The target was the cellobiose-specific IIB component of a bacterial phosphotransferase system (PTS). Its binding site lay mainly along a helix, running from small residues past an exposed phenylalanine to a cluster of arginines, with nearby loops at the edges.

Target sequence: MKILVICGAGASSTFVAQRLRRAAEAAGLDWDTAAGTVQSVTESSADLILVGPHLKERAVDLREVLPMPIVVLPDDIFDDRDGRRTLALSRAVLADPRTTSEGRS

Starting design, a 73-residue minibinder: NLYEARLKARLKAVEKMFIDYAMENFGDKLSKKTIKRLAKIFIKNLGDEALELSDDEIEQLIRAFIEHYIASQ

All structures and binding effects described here were predicted, and none was measured. At the start, binder residues F42, N45, L46, L61 and F65 surrounded target F15. Binder E49 formed salt bridges with target R19 and R22, binder E52 also paired with R22, and binder H68 met the target loop at G10. Mutations always refer to the binder.

In step 1, introducing L61W into the starting design improved predicted binding. The leucine, in binder helix 4, had rested against target F15 and Q18, and tryptophan kept those contacts while extending to R22. That arginine exchanged binder E52 for E57 as its salt-bridge partner, and binder H68 reached target S13. The broad indole probably covered more of the target helix. The mutation was carried forward.

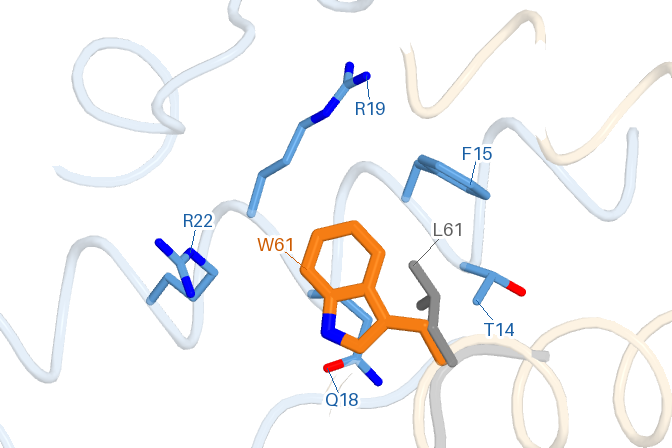
L61W beside target F15, Q18, R19 and R22, with the old side chain in gray, the new one in orange and target residues in blue. These views use one predicted model apiece and draw its polar contacts as dashes; the text goes by what most predictions agree on, which may be fewer bonds.

For N45Y/L46M/F65Y in step 2, the computed verdict was improved binding. In binder helix 2, Y45 retained target A11 and F15 and added S12, giving up a backbone hydrogen bond to R19, while M46 stayed against F15. In helix 4, Y65 kept target A11 and T14 but left F15, and elsewhere binder E52 gained a salt bridge to target R81. The ring at position 45 may have fitted well over the small target residues, although this step could not apportion the gain. All three mutations were kept.

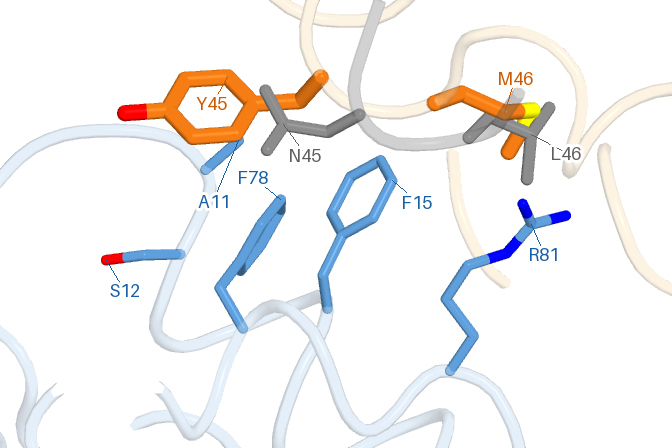
N45Y and L46M with target A11, S12, F15, F78 and R81.

In step 3, E52D seemed to leave predicted affinity where it was. The shorter acid, in binder helix 3, lost the salt bridge to target R81 and only grazed R22, suggesting that this particular bridge contributed little. The running best was unchanged.

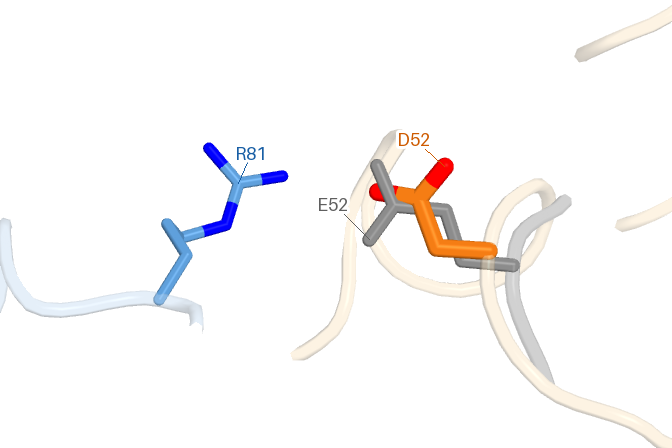
E52D near target R81.

Applied to the running best in step 4, Y45I disfavored modelled binding. Isoleucine held on to target F15 but not A11 or S12, and the bridge from binder E52 to target R81 also disappeared. A short, branched side chain apparently could not span the surface that tyrosine had covered, and Y45 was retained.

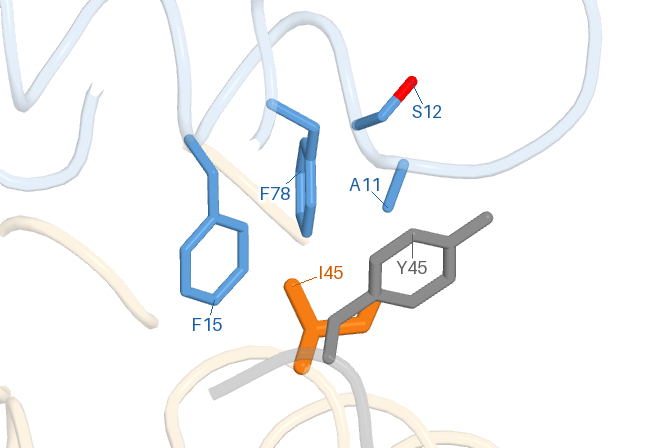
Y45I with target A11, S12, F15 and F78.

Once F42Y was made in step 5, the binder was expected to grip the target far more loosely than the running best did. Either ring at this helix 2 position lay against target F15, but neighboring contacts shifted: binder Y45 lost target A11, and binder E49 and E52 left target R81, with E49 gaining a bridge to R22. One plausible cause was the cost of burying a hydroxyl in a snug, nonpolar space. The mutation was discarded.

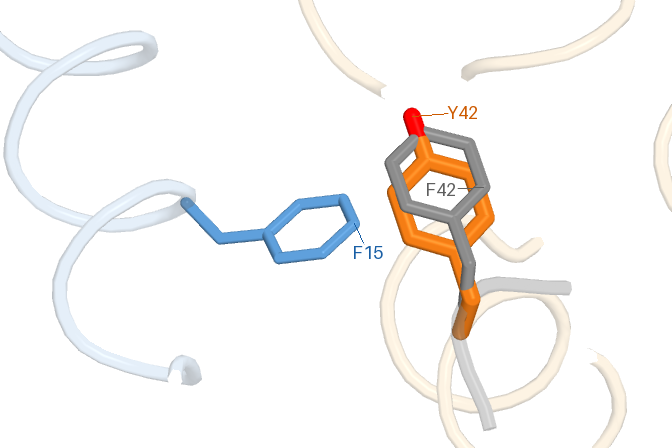
F42Y next to target F15.

When E49I was introduced in step 6, predicted binding declined. In binder helix 3, isoleucine still touched target R81 but could not reproduce the glutamate's salt bridge to R19. Binder E52 switched from target R81 to R22, and binder E57 lost its own bridge there. Removing a negative charge probably suited this basic patch poorly, and E49 stayed.

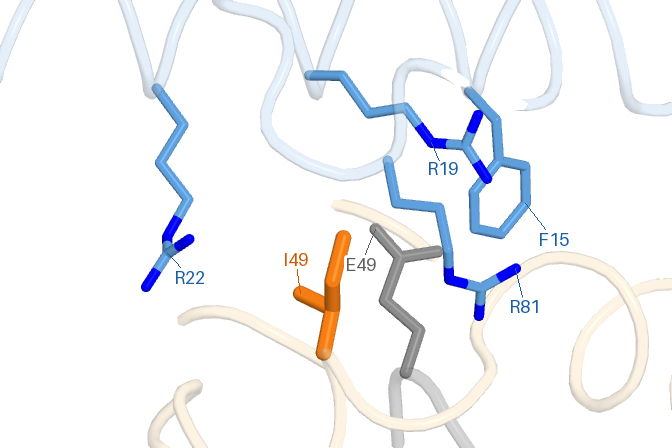
E49I among target F15, R19, R22 and R81.

The computed verdict on I43T in step 7 was improved binding. Neither residue at this helix 2 position made lasting contact with the target, and the only addition was binder E57 leaning against target R22. The contacts did not clearly explain the gain. T43 became part of the running best.

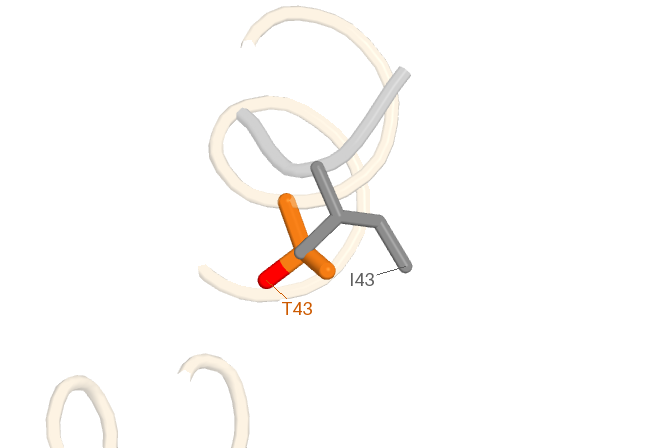
I43T, with no target residue close enough to be drawn.

In step 8, L2M/E24A/E52D appeared to leave modelled affinity about the same. Positions 2 and 24, in binder helix 1, did not engage the target before or after. D52 preserved the glutamate's backbone hydrogen bond to target R22 and its bridge to R81, while binder W61 picked up R22. The interface was thus largely conserved, and the mutations were not adopted.

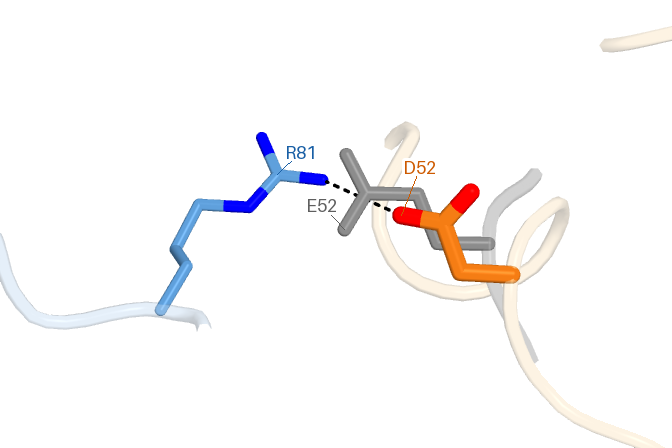
E52D and target R81.

Made on the running best in step 9, Y45M was predicted to disfavor binding. Methionine reached target S12 and F15 but missed A11. Its flexible chain was presumably a poor substitute for a flat, rigid ring, and it was set aside.

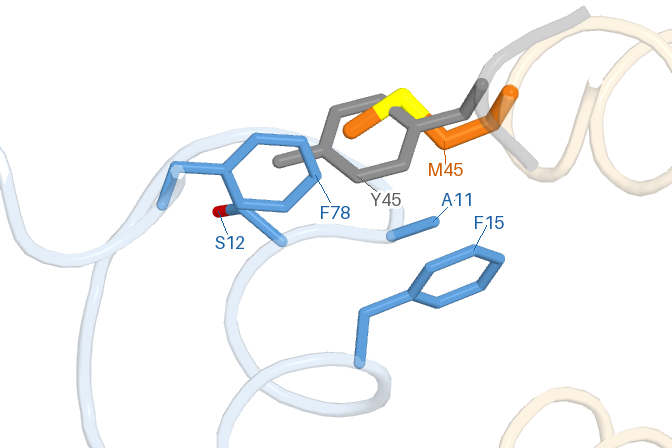
Y45M beside target A11, S12, F15 and F78.

With A64S in step 10, the binder was expected to hold the target more loosely. Alanine in binder helix 4 had nestled against target Q18, whereas serine formed a hydrogen bond to it. Binder W61 shifted from target R19 to R22, and binder E52 lost its backbone hydrogen bond to R22. The new bond may not have repaid these changes or the cost of stripping water from the hydroxyl. A64 was retained.

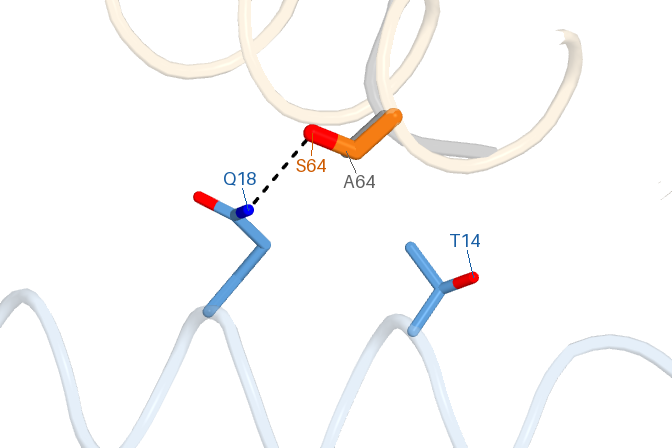
A64S with target T14 and Q18.

When F42V/E49Y/A64H was introduced in step 11, predicted binding declined sharply. The binder settled into a different pose, with V42 off the target, Y49 against target R84 and R85, and H64 beside target L73, P74 and L89 and hydrogen-bonded to the backbone of V72. Their former contacts with target F15, R19, R81 and Q18 were gone. Together the mutations probably undermined the original fit, and none was kept.

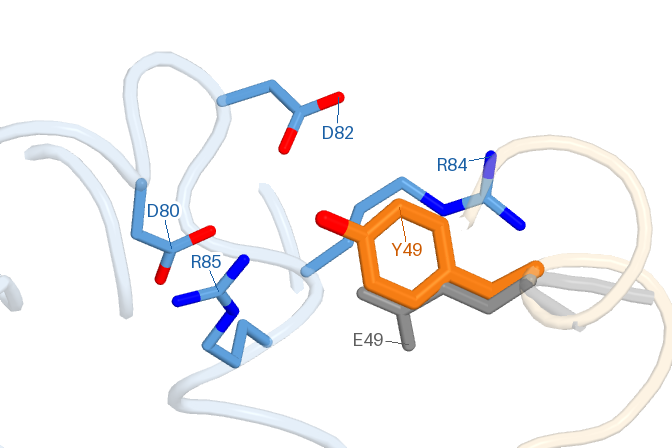
E49Y near target D80, D82, R84 and R85, with the old binder laid onto the new pose.

For Y45M/Q60Y/W61R in step 12, the computed verdict was much worse binding. R61 kept target Q18 but lost the tryptophan's packing against F15 and R19, and it placed a positive charge near target R19 and R22. M45 left target A11 while gaining F78 and a backbone hydrogen bond to R19, and position 60 in binder helix 4 remained marginal to the interface. Because Y45M alone had cost less, charge repulsion and loss of the indole plausibly added to the penalty. The set was dropped.

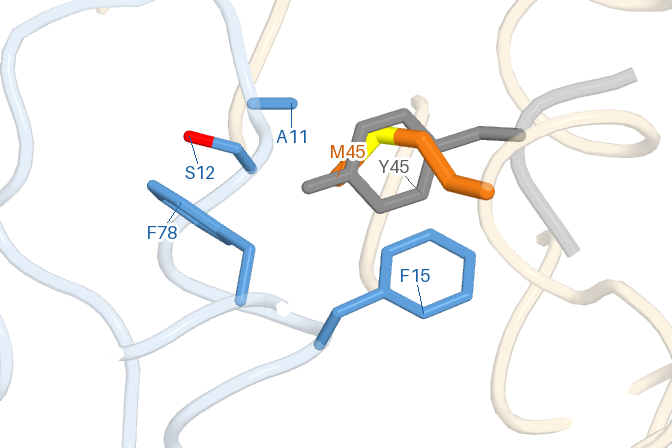
Y45M with target A11, S12, F15 and F78.

In step 13, I41D/Y45Q/E52D seemed to leave predicted affinity lower. Q45 touched target A11 and F15 and hydrogen-bonded to the A11 backbone, but it lost S12. Position 41 in binder helix 2 had no persistent target contact, and D52 behaved as the glutamate had. Loss of the tyrosine was the likeliest cause, though it was not isolated here. The running best stood.

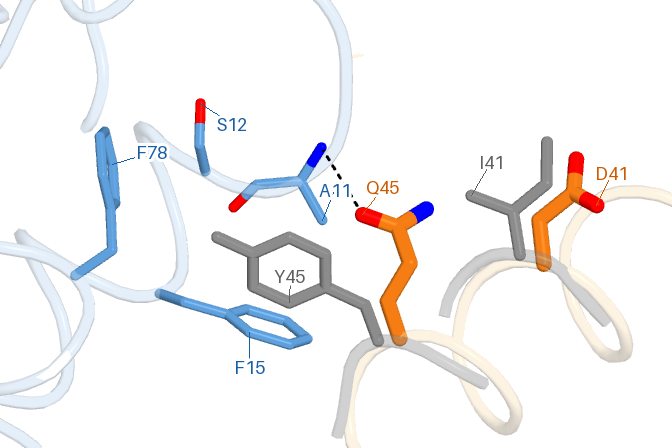
Y45Q and I41D with target A11, S12, F15 and F78.

Applied alone in step 14, now with T43 present, E52D was neutral for modelled binding. Aspartate maintained the backbone hydrogen bond to target R22 and the bridge to R81. Either length of acid appeared adequate, and E52 remained.

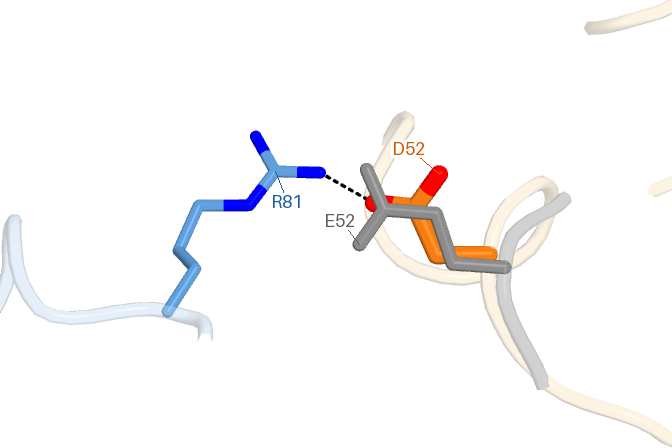
E52D alongside target R81.

Once K8R was made in step 15, the binder was expected to grip about as tightly as the running best. The exchange conserved a positive charge at a helix 1 position that made no regular contact with the target. It was not carried forward.

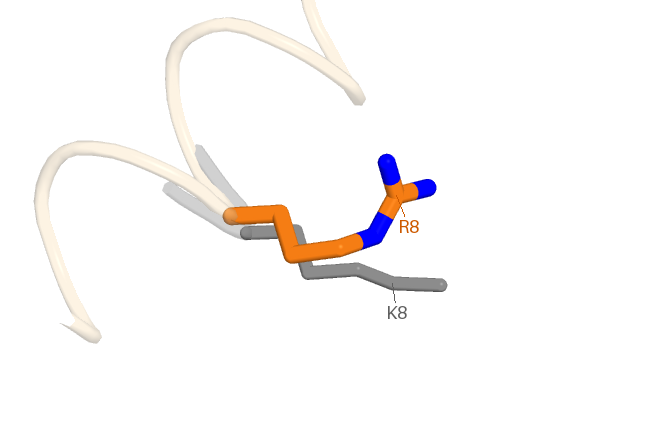
K8R, with no target residue near enough to appear.

Introducing E52A/Y65T/S72H in step 16 caused a large decline in predicted binding. A52 gave up its bonds to target R22 and R81. In binder helix 4, T65 still met target A11, and H72 lay against target A9 and T37, where serine had only brushed T37. Along the same helix, however, E57, W61 and A64 lost their packing against target R22, R19 and Q18, respectively. Removing the ring at position 65 may have unseated that helix, but its effect could not be separated from those of the other mutations. All three were discarded.

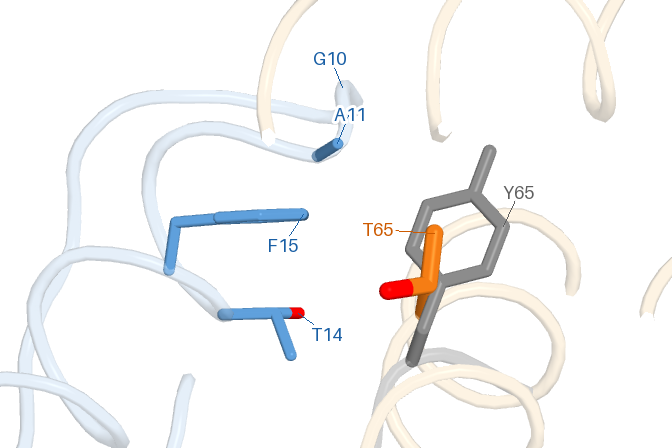
Y65T with target G10, A11, T14 and F15.

The computed verdict on D56A in step 17 was steady binding. Neither aspartate nor alanine at this helix 4 position engaged the target, so this charge, unlike that of binder E49, appeared dispensable. The running best was left as it was.

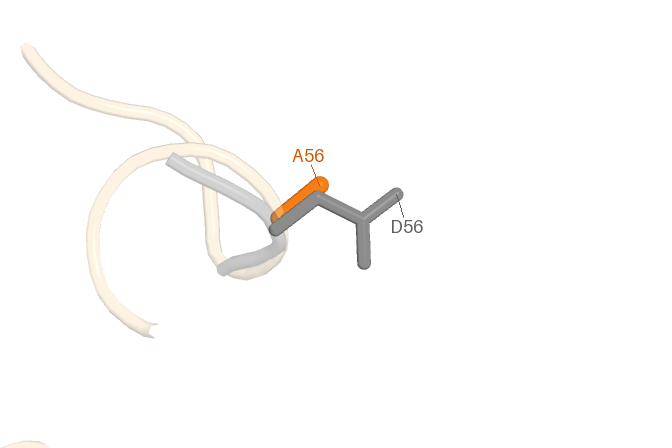
D56A, with no target residue within drawing distance.

In step 18, Y45Q alone appeared to leave predicted affinity far lower. Glutamine retained only target F15, and binder E57, W61 and A64 lost packing against target R22, R19 and Q18, despite some new contacts elsewhere along helix 4. The result again pointed to a need for the ring. The milder decline in step 13 may have reflected the glutamine's hold on target A11 in that variant. The mutation was not kept.

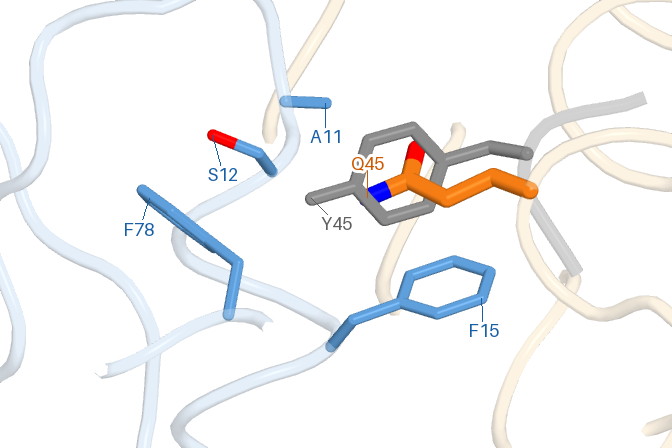
Y45Q beside target A11, S12, F15 and F78.

Applied to the running best in step 19, Y45L disfavored computed binding. Leucine covered target A11 and F15 but not S12, suggesting that hydrophobicity without the tyrosine's reach and shape was insufficient. Y45 was retained.

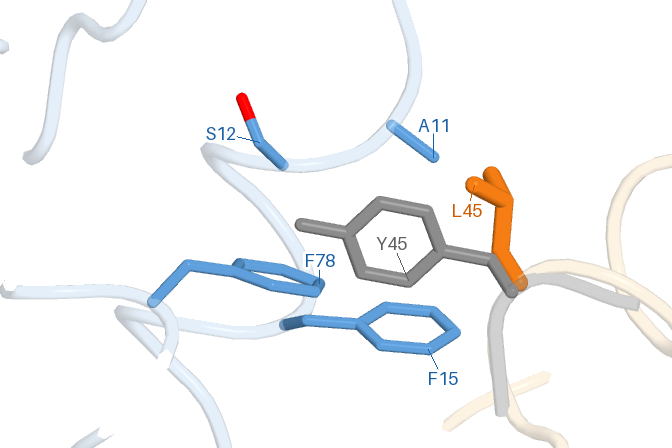
Y45L with target A11, S12, F15 and F78.

The best design overall emerged from step 7 and carried I43T/N45Y/L46M/L61W/F65Y. Its predicted binding was far better than that of the starting design, and its interface was modelled with confidence.

Final sequence: NLYEARLKARLKAVEKMFIDYAMENFGDKLSKKTIKRLAKIFTKYMGDEALELSDDEIEQWIRAYIEHYIASQ

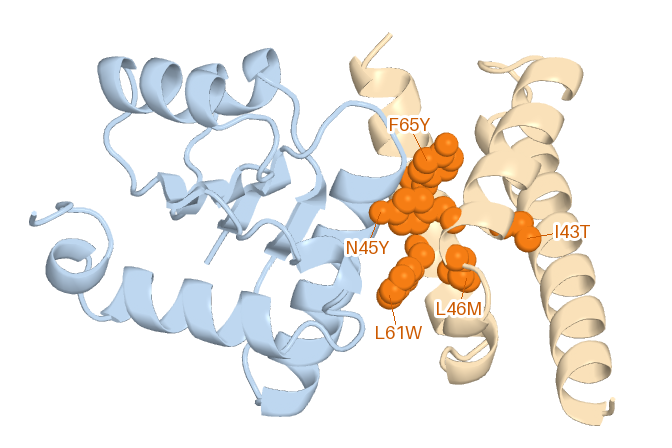
The whole final complex, with the target in pale blue, the binder in pale orange and side chains that differ from the start as orange spheres.

Taken together, the predictions favored a binder that enclosed target F15 in large hydrophobic side chains, here F42, Y45, M46 and W61. Binder position 42 preferred phenylalanine to tyrosine, and position 61 preferred tryptophan to leucine. Position 45 did best with tyrosine, the only residue tried there that covered target A11, S12 and F15 together. Beside this core, binder A64 offered a small nonpolar surface to target Q18, while binder Y65 and H68 rested on target A11 and A35. M46 and Y65 were never tested singly, and T43 helped for reasons that remained unclear.

Around the core, the predictions favored acidic residues facing the target's arginines: binder E49 paired with R19, binder E57 with R22, and binder D48 and E52 with R81. Position 52 accepted either acid. They argued against adding a hydroxyl at binder position 42 or 64, replacing the ring at 45 with an aliphatic or amide side chain, and exchanging the acid at 49 for a hydrophobic residue. On the weaker evidence of combined mutations, they also argued against a positive charge at 61 and a small side chain at 65.